# A nanobody interface on a GCN5 N-acetyltransferase

The target is a GCN5 N-acetyltransferase from Alteromonadaceae, possibly a single domain of the full protein. The site spans two helices, neighboring strands and the adjoining loops, and the binder is a 116-residue nanobody (VHH).

Target: MLIREAQAFDIVDFNRIRNQLSDNTLPDDISISQNCYLNYLTKYGKGWVAMQNNLITGYVICSKKESSIWALFVDQAHHRQGIGSALLTQAINWLNQNGINKVYLSTGQNSQAEHFYQKQGWQKGSLLNNGQVTYSLSTL

Starting binder: QVQLQESGGGLVQAGGSLRLSCAASGNHVRIIGGGWYRQAPGKEREFVAGINDDRTLYADSVKGRFTISRDNAKNTVYLQMNSLKPEDTAVYYCAAVGEYSNRLYWGQGTQVTVSS

Computed backbone of the complex, before any changes:
């Protein structure tokens, strides 16, 4: 497993990985536009990709603007290999280096991702109107 | 240290074509994906086109006029630029990813100037 900084040309794989993890949830196809990805990779934050056998197996994008993990997705075929944790560590370290010591995210209520974040020590917050639950992590 | 070498830039009349090339100079690094960025004087660098595996992505301003491609045998990424406009004038930069590497390689840039 190799991790590198994400670049604009990696966007071609982001929707592939994201769509593989969608198991028919509603809304079923909120496409993230190319320009939205570009803004978060350049203006609002930074991203990283995990590589295995020259394939992108996961990605993380964080937002300095929102003090958040904006996206974290791992290819379904590569789950439970520590890829999500390694990507998350990269994003948190970068946010900490940028003076951000409390990091936020949201994820689906009762999802596998919720269990993952709880194991990583994130604190559960409020249920949002869209069926998502907020989480936060204080780091130092 | 491996560097990317851009070539194929130059001066061209509006409506003309240029083909940029981006190849690794040095040993043993096989390019598996890459992209092109450009920067006009006084402007921020912007994404132009990318290729990862066989999938391609284009900025809206160049879609339909530019084509990115890859030649694995030559370890080279290409940008075919057709129907060039004065607004395409910029320094063009290549970025690429090597096989089995976490390194991202950048070129030094090549000037493209489109005169009216």
């Amino acid at each position: 497993m190799l991790i590198r900084e994400a670049q604009a040309f990696d966007i071609v794989d982001f929707n592939r990985i994201r769509n593989q993890l969608s198991d028919n949830t509603l809304p079923d196809d909120i496409s993230i536009s190319q320009n939205c990805y570009l803004n978060y990779l350049t203006k609002y934050g930074k991203g990283w990709v995990a590589m295995q056998n020259n394939l992108i197996t996961g990605y993380v994008i964080c937002s300095k603007k929102e003090s958040s993990i904006w996206a974290l997705f791992v290819d379904q075929a590569h789950h439970r290999q520590g890829i999500g944790s390694a990507l998350l560590t990269q994003a948190i370290n970068w946010l900490n280096q940028n003076g951000i010591n409390k990091v936020y995210l949201s994820t689906g209520q009762n999802s596998q991702a919720e269990h993952f974040y709880q194991k990583q020590g994130w604190q559960k917050g409020s249920l949002l109107n869209n069926g998502q639950v907020t989480y936060s992590l204080s780091t130092l | 240290q491996v560097q990317l070498q851009e070539s194929g830039g130059g001066l061209v009349q509006a409506g003309g074509s240029l083909r940029l090339s981006c190849a690794a100079s040095g040993n043993h690094v096989r390019i598996i994906g890459g992209g092109w960025y450009r920067q006009a004087p006084g402007k921020e660098r912007e994404f132009v086109a990318g290729i990862n595996d066989d999938r391609t992505l284009y900025a809206d301003s160049v879609k339909g006029r530019f084509t990115i491609s890859r030649d694995n045998a030559k370890n080279t990424v290409y940008l075919q630029m057709n129907s060039l406009k004065p607004e395409d004038t910029a320094v063009y930069y290549c970025a690429a990813v090597g096989e089995y590497s976490n390194r991202l390689y950048w070129g030094q840039g090549t000037q493209v100037t489109v005169s009216s």

Numbering is sequential along each chain and follows no antibody scheme. All structures and binding effects here are model predictions, and experiments could show something different. Each trial mutates the best design so far, called the parent, and is compared with it.

At the start, the binder's framework residues Tyr37 and Phe47 rest on target Ala8. CDR2 lies along target Ile11, Val12, Asp13 and Gln34, while CDR1 and CDR3 reach target Arg4, Gln7, Phe9 and Asn54.

## CDR1 and CDR3 around target Phe9 and the first strand

In trial 1, Gly35→Ile/Ala95→Tyr is predicted to weaken binding. Both original residues only graze target Phe9, and the variant has no reliable pose. Light contact need not mean spare room, and these larger side chains may crowd the ring.

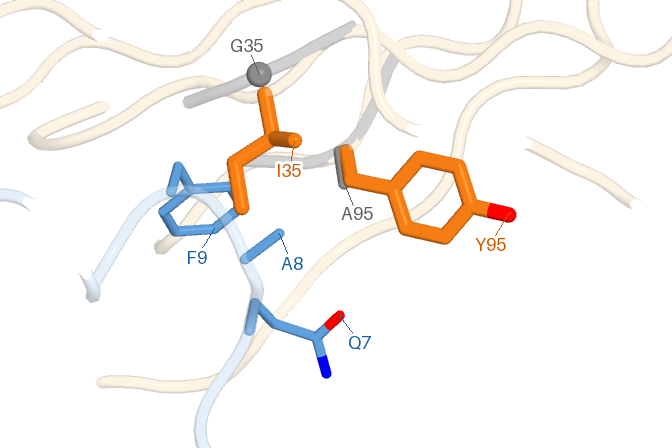
Gly35→Ile/Ala95→Tyr overlaid on the parent's pose near target Gln7, Ala8 and Phe9, with old side chains gray, new ones orange and target residues blue. Each close-up shows one of several predicted models, with close polar atoms joined by dashes; the text goes by what most predictions agree on, which may be fewer bonds.

Trial 2, Ile32→Leu/Gly34→Leu, is computed to be unfavorable. In the parent, Ile32 packs against target Asn54 and Gly34 brushes target Phe9. The variant cannot be placed confidently, so either the altered branching at 32 or the added bulk at 34 could be responsible.

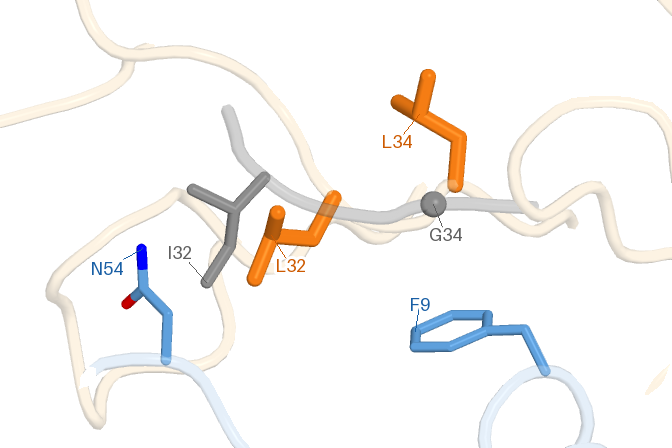
Ile32→Leu/Gly34→Leu with target Phe9 and Asn54.

With Ser101→Gln/Asn102→His in trial 3, predicted affinity is lower. Ser101 lightly touches target Leu2, and Asn102 skims target Leu2, Ile3 and Arg4. Both replacements are polar but larger, and no dependable pose shows how they would meet this strand. The starting design remains the parent.

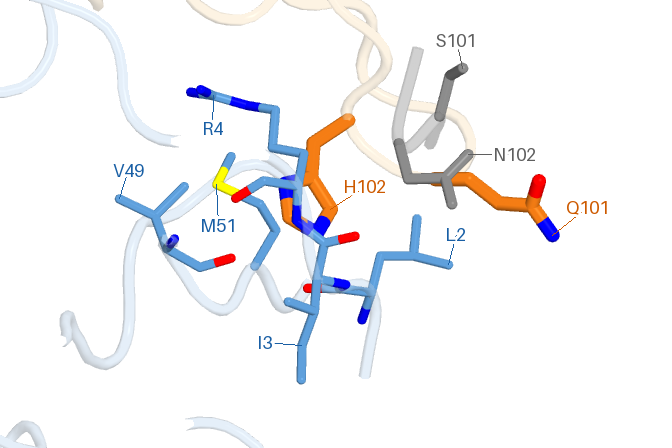
Ser101→Gln/Asn102→His overlaid on the parent's pose beside target Leu2, Ile3, Arg4, Val49 and Met51.

## CDR2 and the helical face

Trial 4, Gly34→Ala/Asp54→His, is predicted to improve binding and becomes the parent. Ala34 grazes target Phe9 as glycine did, and binder position 54 has no steady contact before or after. The differences lie elsewhere. Binder Asn52 trades its hydrogen bond to target Asp13 for one to the Phe9 backbone, Leu57 gains packing on target Ala8, and Asn102 gains packing on target Met51.

Binder Arg55 loses its salt bridge to target Asp13, but also its close approach to the like-charged target Arg16. The gain may come from this resettling, though neither mutation can be credited alone.

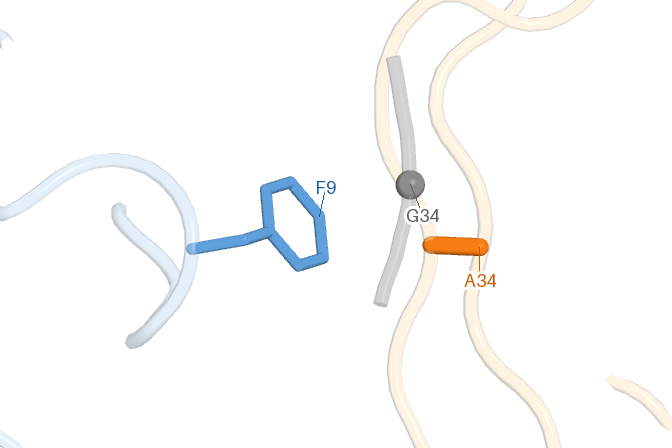
Gly34→Ala beside target Phe9.

In trial 5, Asn52→Thr/Leu57→Ile makes the modelled interaction much weaker. The parent's Asn52 hydrogen-bonds to the backbone of target Phe9, and Leu57 packs on target Ala8 and Gln34. Both new residues branch close to the backbone, which might disturb CDR2 in this parent, but there is no trustworthy pose to confirm it.

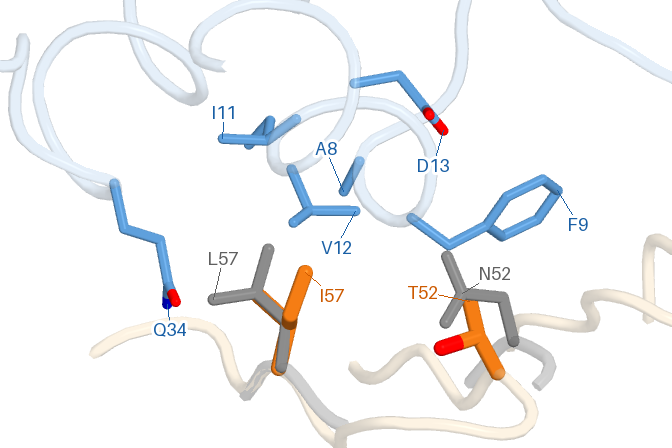
Asn52→Thr/Leu57→Ile among target Ala8, Phe9, Ile11, Val12, Asp13 and Gln34.

## Target Gln7, Phe9 and Asn54

Trial 6, Glu99→Gln/Leu104→Gln, is computed to be strongly unfavorable. Glu99 hydrogen-bonds to target Asn54 and Leu104 packs against target Gln7, whereas the variant has no reliable placement. Glutamine can still form hydrogen bonds at 99, so losing the nonpolar side chain at 104 is a plausible cause, though it is not isolated.

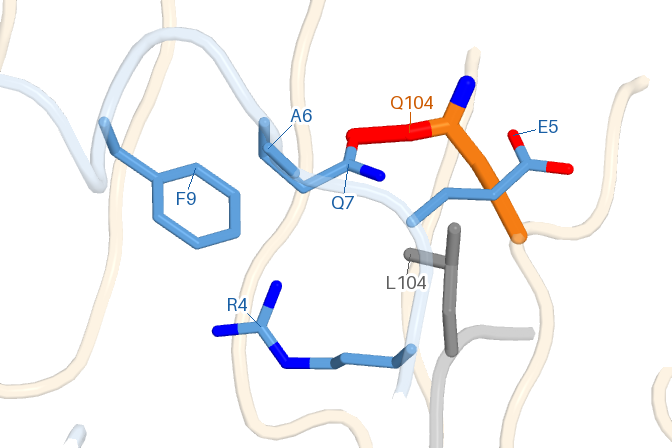
Leu104→Gln beside target Arg4, Glu5, Ala6, Gln7 and Phe9.

Ala34→Val/Gly35→Lys, in trial 7, is predicted to impair binding greatly. Two small residues that skim target Phe9 give way to a branched side chain and a long, charged one, and no convincing pose results. As in trials 1 and 2, crowding near the ring is a reasonable inference.

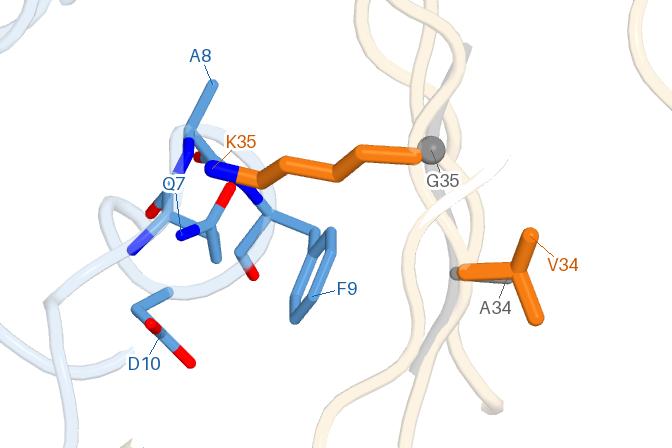
Ala34→Val/Gly35→Lys overlaid on the parent's pose near target Gln7, Ala8, Phe9 and Asp10.

For trial 8, Asn52→Thr/Glu99→Ala, predicted affinity is higher, and both mutations are carried forward. Thr52 gives up the hydrogen bond to the target Phe9 backbone and touches that residue only lightly. Ala99 bonds to target Asn54 through its backbone, so the glutamate side chain appears dispensable. These contacts do not explain the gain. Thr52 also appeared in trial 5, which shows how much an outcome can depend on the accompanying mutation.

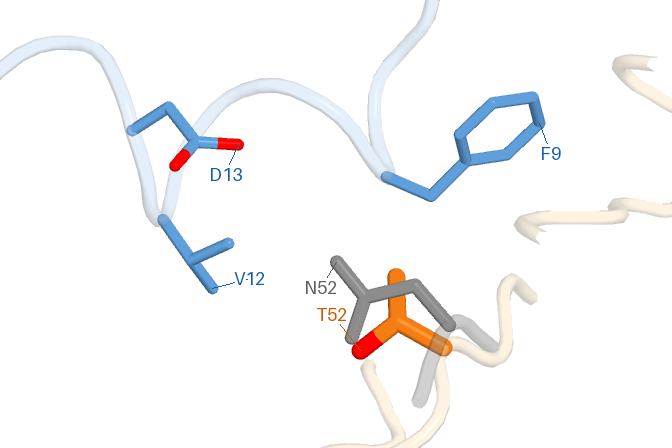
Asn52→Thr near target Phe9, Val12 and Asp13.

Trial 9, Gly33→Asn/Leu104→Trp, is predicted to weaken binding sharply. Gly33 sits lightly against target Phe9 and Leu104 packs on target Gln7, but the variant's pose is uncertain. The indole may be too large, or CDR1 may need glycine's small size and flexibility.

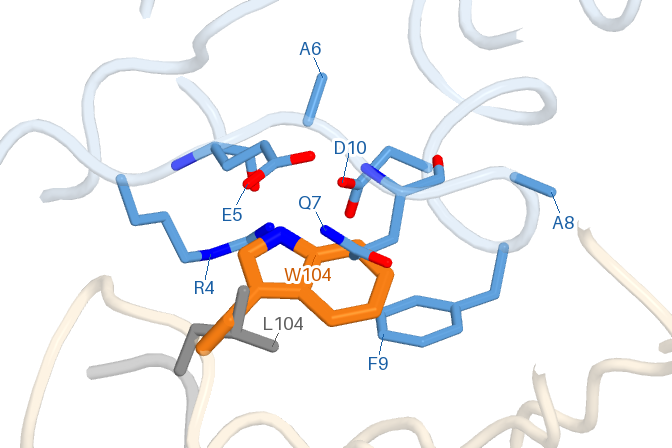
Leu104→Trp overlaid on the parent's pose along target Arg4 through Asp10.

With Gly33→Phe/Ser101→Arg in trial 10, the modelled interaction again gets much weaker. The original residues just touch target Phe9 and Leu2, respectively, and no reliable pose emerges for their replacements. Phenylalanine may lack room beside Phe9, and arginine brings positive charge toward the strand carrying target Arg4.

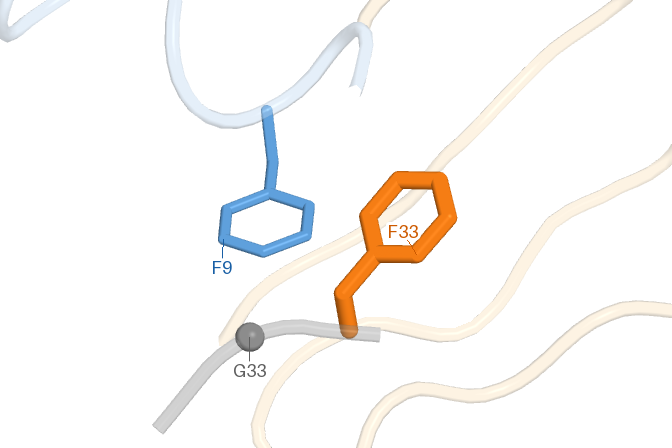
Gly33→Phe beside target Phe9.

## The CDR2 and CDR3 flanks

Trial 11, Leu57→Ile/Ser101→Asp, is computed to be favorable and becomes the parent. Leu57 packs on target Phe9 and Gln34 going into this trial, and Ile57 keeps only the Gln34 contact. Asp101 grazes target Leu2 as serine did. Its charge might suit the surroundings of target Arg4, but no salt bridge appears and the contacts leave the gain unexplained. Thr52 and Ile57, unfavorable as a pair in trial 5, now coexist in a binder with a different CDR3.

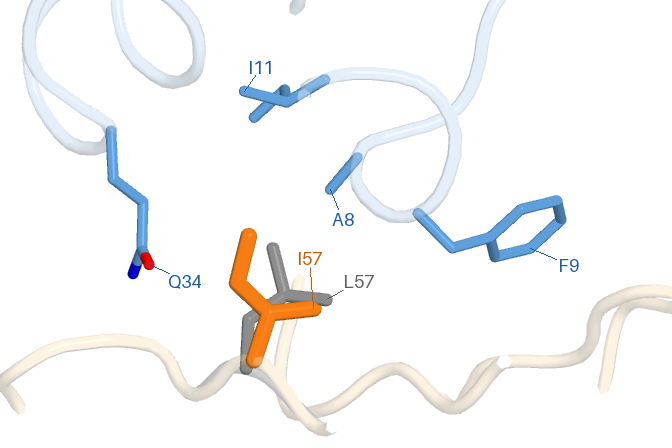
Leu57→Ile with target Ala8, Phe9, Ile11 and Gln34.

In trial 12, Arg55→Tyr/Leu104→Ala gives much lower predicted affinity. Tyr55 keeps arginine's packing on target Val12 and adds both packing and a backbone hydrogen bond at target Phe9. Binder Tyr37 also gains contact with target Thr42. However, Ala104 only skims target Arg4, Glu5 and Gln7, where leucine packed on Arg4 and Gln7. Binder Ile32, Ala99 and Asn102 each lose an interaction with target Asn54. The new contacts apparently cannot offset a looser CDR3.

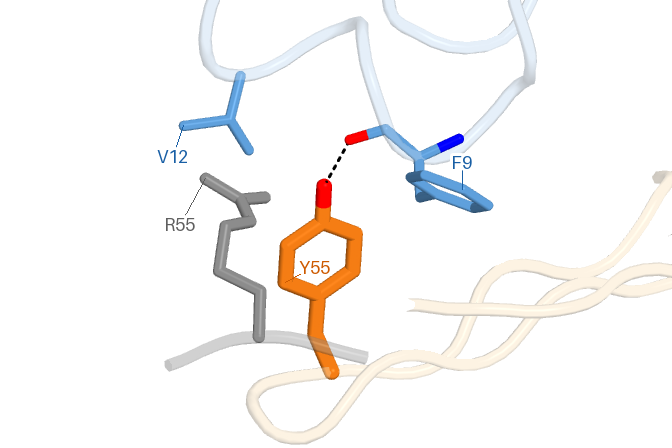
Arg55→Tyr against target Phe9 and Val12.

Trial 13, Arg55→Lys/Leu104→Phe, is predicted to impair binding severely. The parent's residues pack on target Val12 and on target Arg4 and Gln7, respectively, and the variant cannot be placed with confidence. Lysine preserves the charge at 55, so suspicion falls on the rigid ring at 104, without proof.

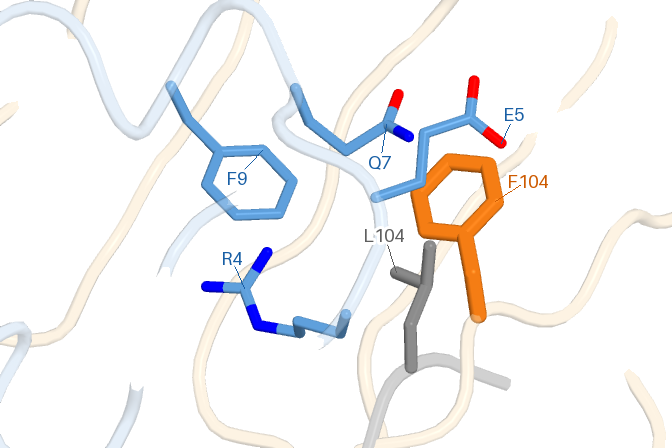
Leu104→Phe near target Arg4, Glu5, Gln7 and Phe9.

Thr52→Asn/Asn102→Thr, in trial 14, is computed to be highly unfavorable. Asn52 regains its hydrogen bond to the target Phe9 backbone and packs on that residue. In the parent, Asn102 packs on target Met51 and Asn54 and hydrogen-bonds to both the backbone and side chain of Asn54. Thr102 merely brushes target Leu2, Arg4 and Met51. Binder Ile32 and Ala99 also lose their hold on target Asn54, and Arg103 its packing on target Leu2. Since earlier parents accommodate Asn52, the loss of the amide at 102 is the likelier cause.

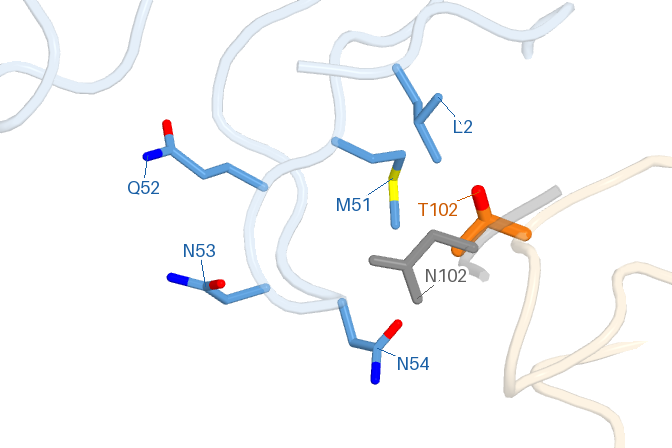
Asn102→Thr beside target Leu2, Met51, Gln52, Asn53 and Asn54.

Trial 15, Arg55→Gly/Val97→Ala, is predicted to strengthen binding and is kept. Gly55 retains only a light touch on target Val12, while Ala97 packs on target Arg4 and Phe9 as valine did. Binder His54 now hydrogen-bonds to target Asp13 and packs on Arg16, and binder Ile32 moves from target Asn54 to Met51. The smaller side chains may let both flanks settle closer. Binder Ala99 and Asn102 lose backbone-mediated bonds with target Asn54, so losing those bonds probably does not by itself explain trials 12 and 14.

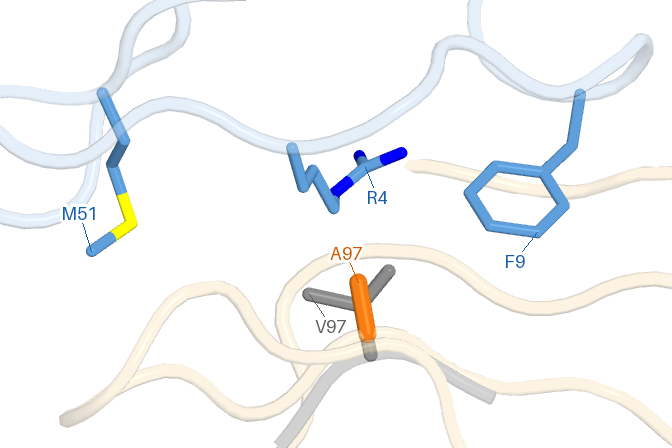
Val97→Ala with target Arg4, Phe9 and Met51.

## The whole interface

The trial 15 design is the best overall, with a confidently modelled interface and much higher predicted affinity than the start. It carries Gly34→Ala/Asn52→Thr/Asp54→His/Arg55→Gly/Leu57→Ile/Val97→Ala/Glu99→Ala/Ser101→Asp.

Final binder: QVQLQESGGGLVQAGGSLRLSCAASGNHVRIIGAGWYRQAPGKEREFVAGITDHGTIYADSVKGRFTISRDNAKNTVYLQMNSLKPEDTAVYYCAAAGAYDNRLYWGQGTQVTVSS

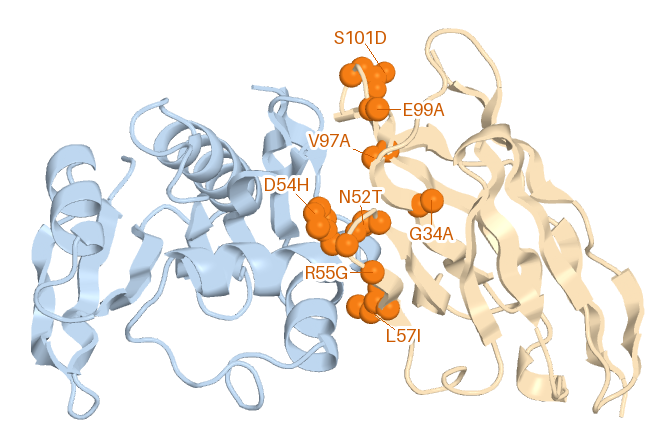
The final complex, with the target pale blue, the binder pale orange and side chains that differ from the start as orange spheres.

The predictions favor compact side chains around target Phe9: glycine at binder 33 and 35, alanine at 34 and 97, and threonine at 52. In CDR3 they favor Leu104 against target Gln7 and Phe9, and Asn102, which ends up hydrogen-bonded to target Arg4 and the Leu2 backbone. Binder Ile32 covers target Met51 and Ile56.

On the helical face, the favored design puts His54 against target Asp13 and Arg16, with glycine next to it, and the aliphatic Ile57 on target Ile11, Val12 and Gln34. Binder Tyr37 and Phe47 hold target Ala8, while the Tyr58 backbone and Asp60 hydrogen-bond to target Gln34 and Asn35, respectively. These last four binder residues are never varied.

The predictions argue against bulk at binder 33 to 35, against replacing Asn102, and against polar, smaller or aromatic substitutes for Leu104. Every trial pairs two mutations, so these preferences are inferred from combinations and may shift in another parent.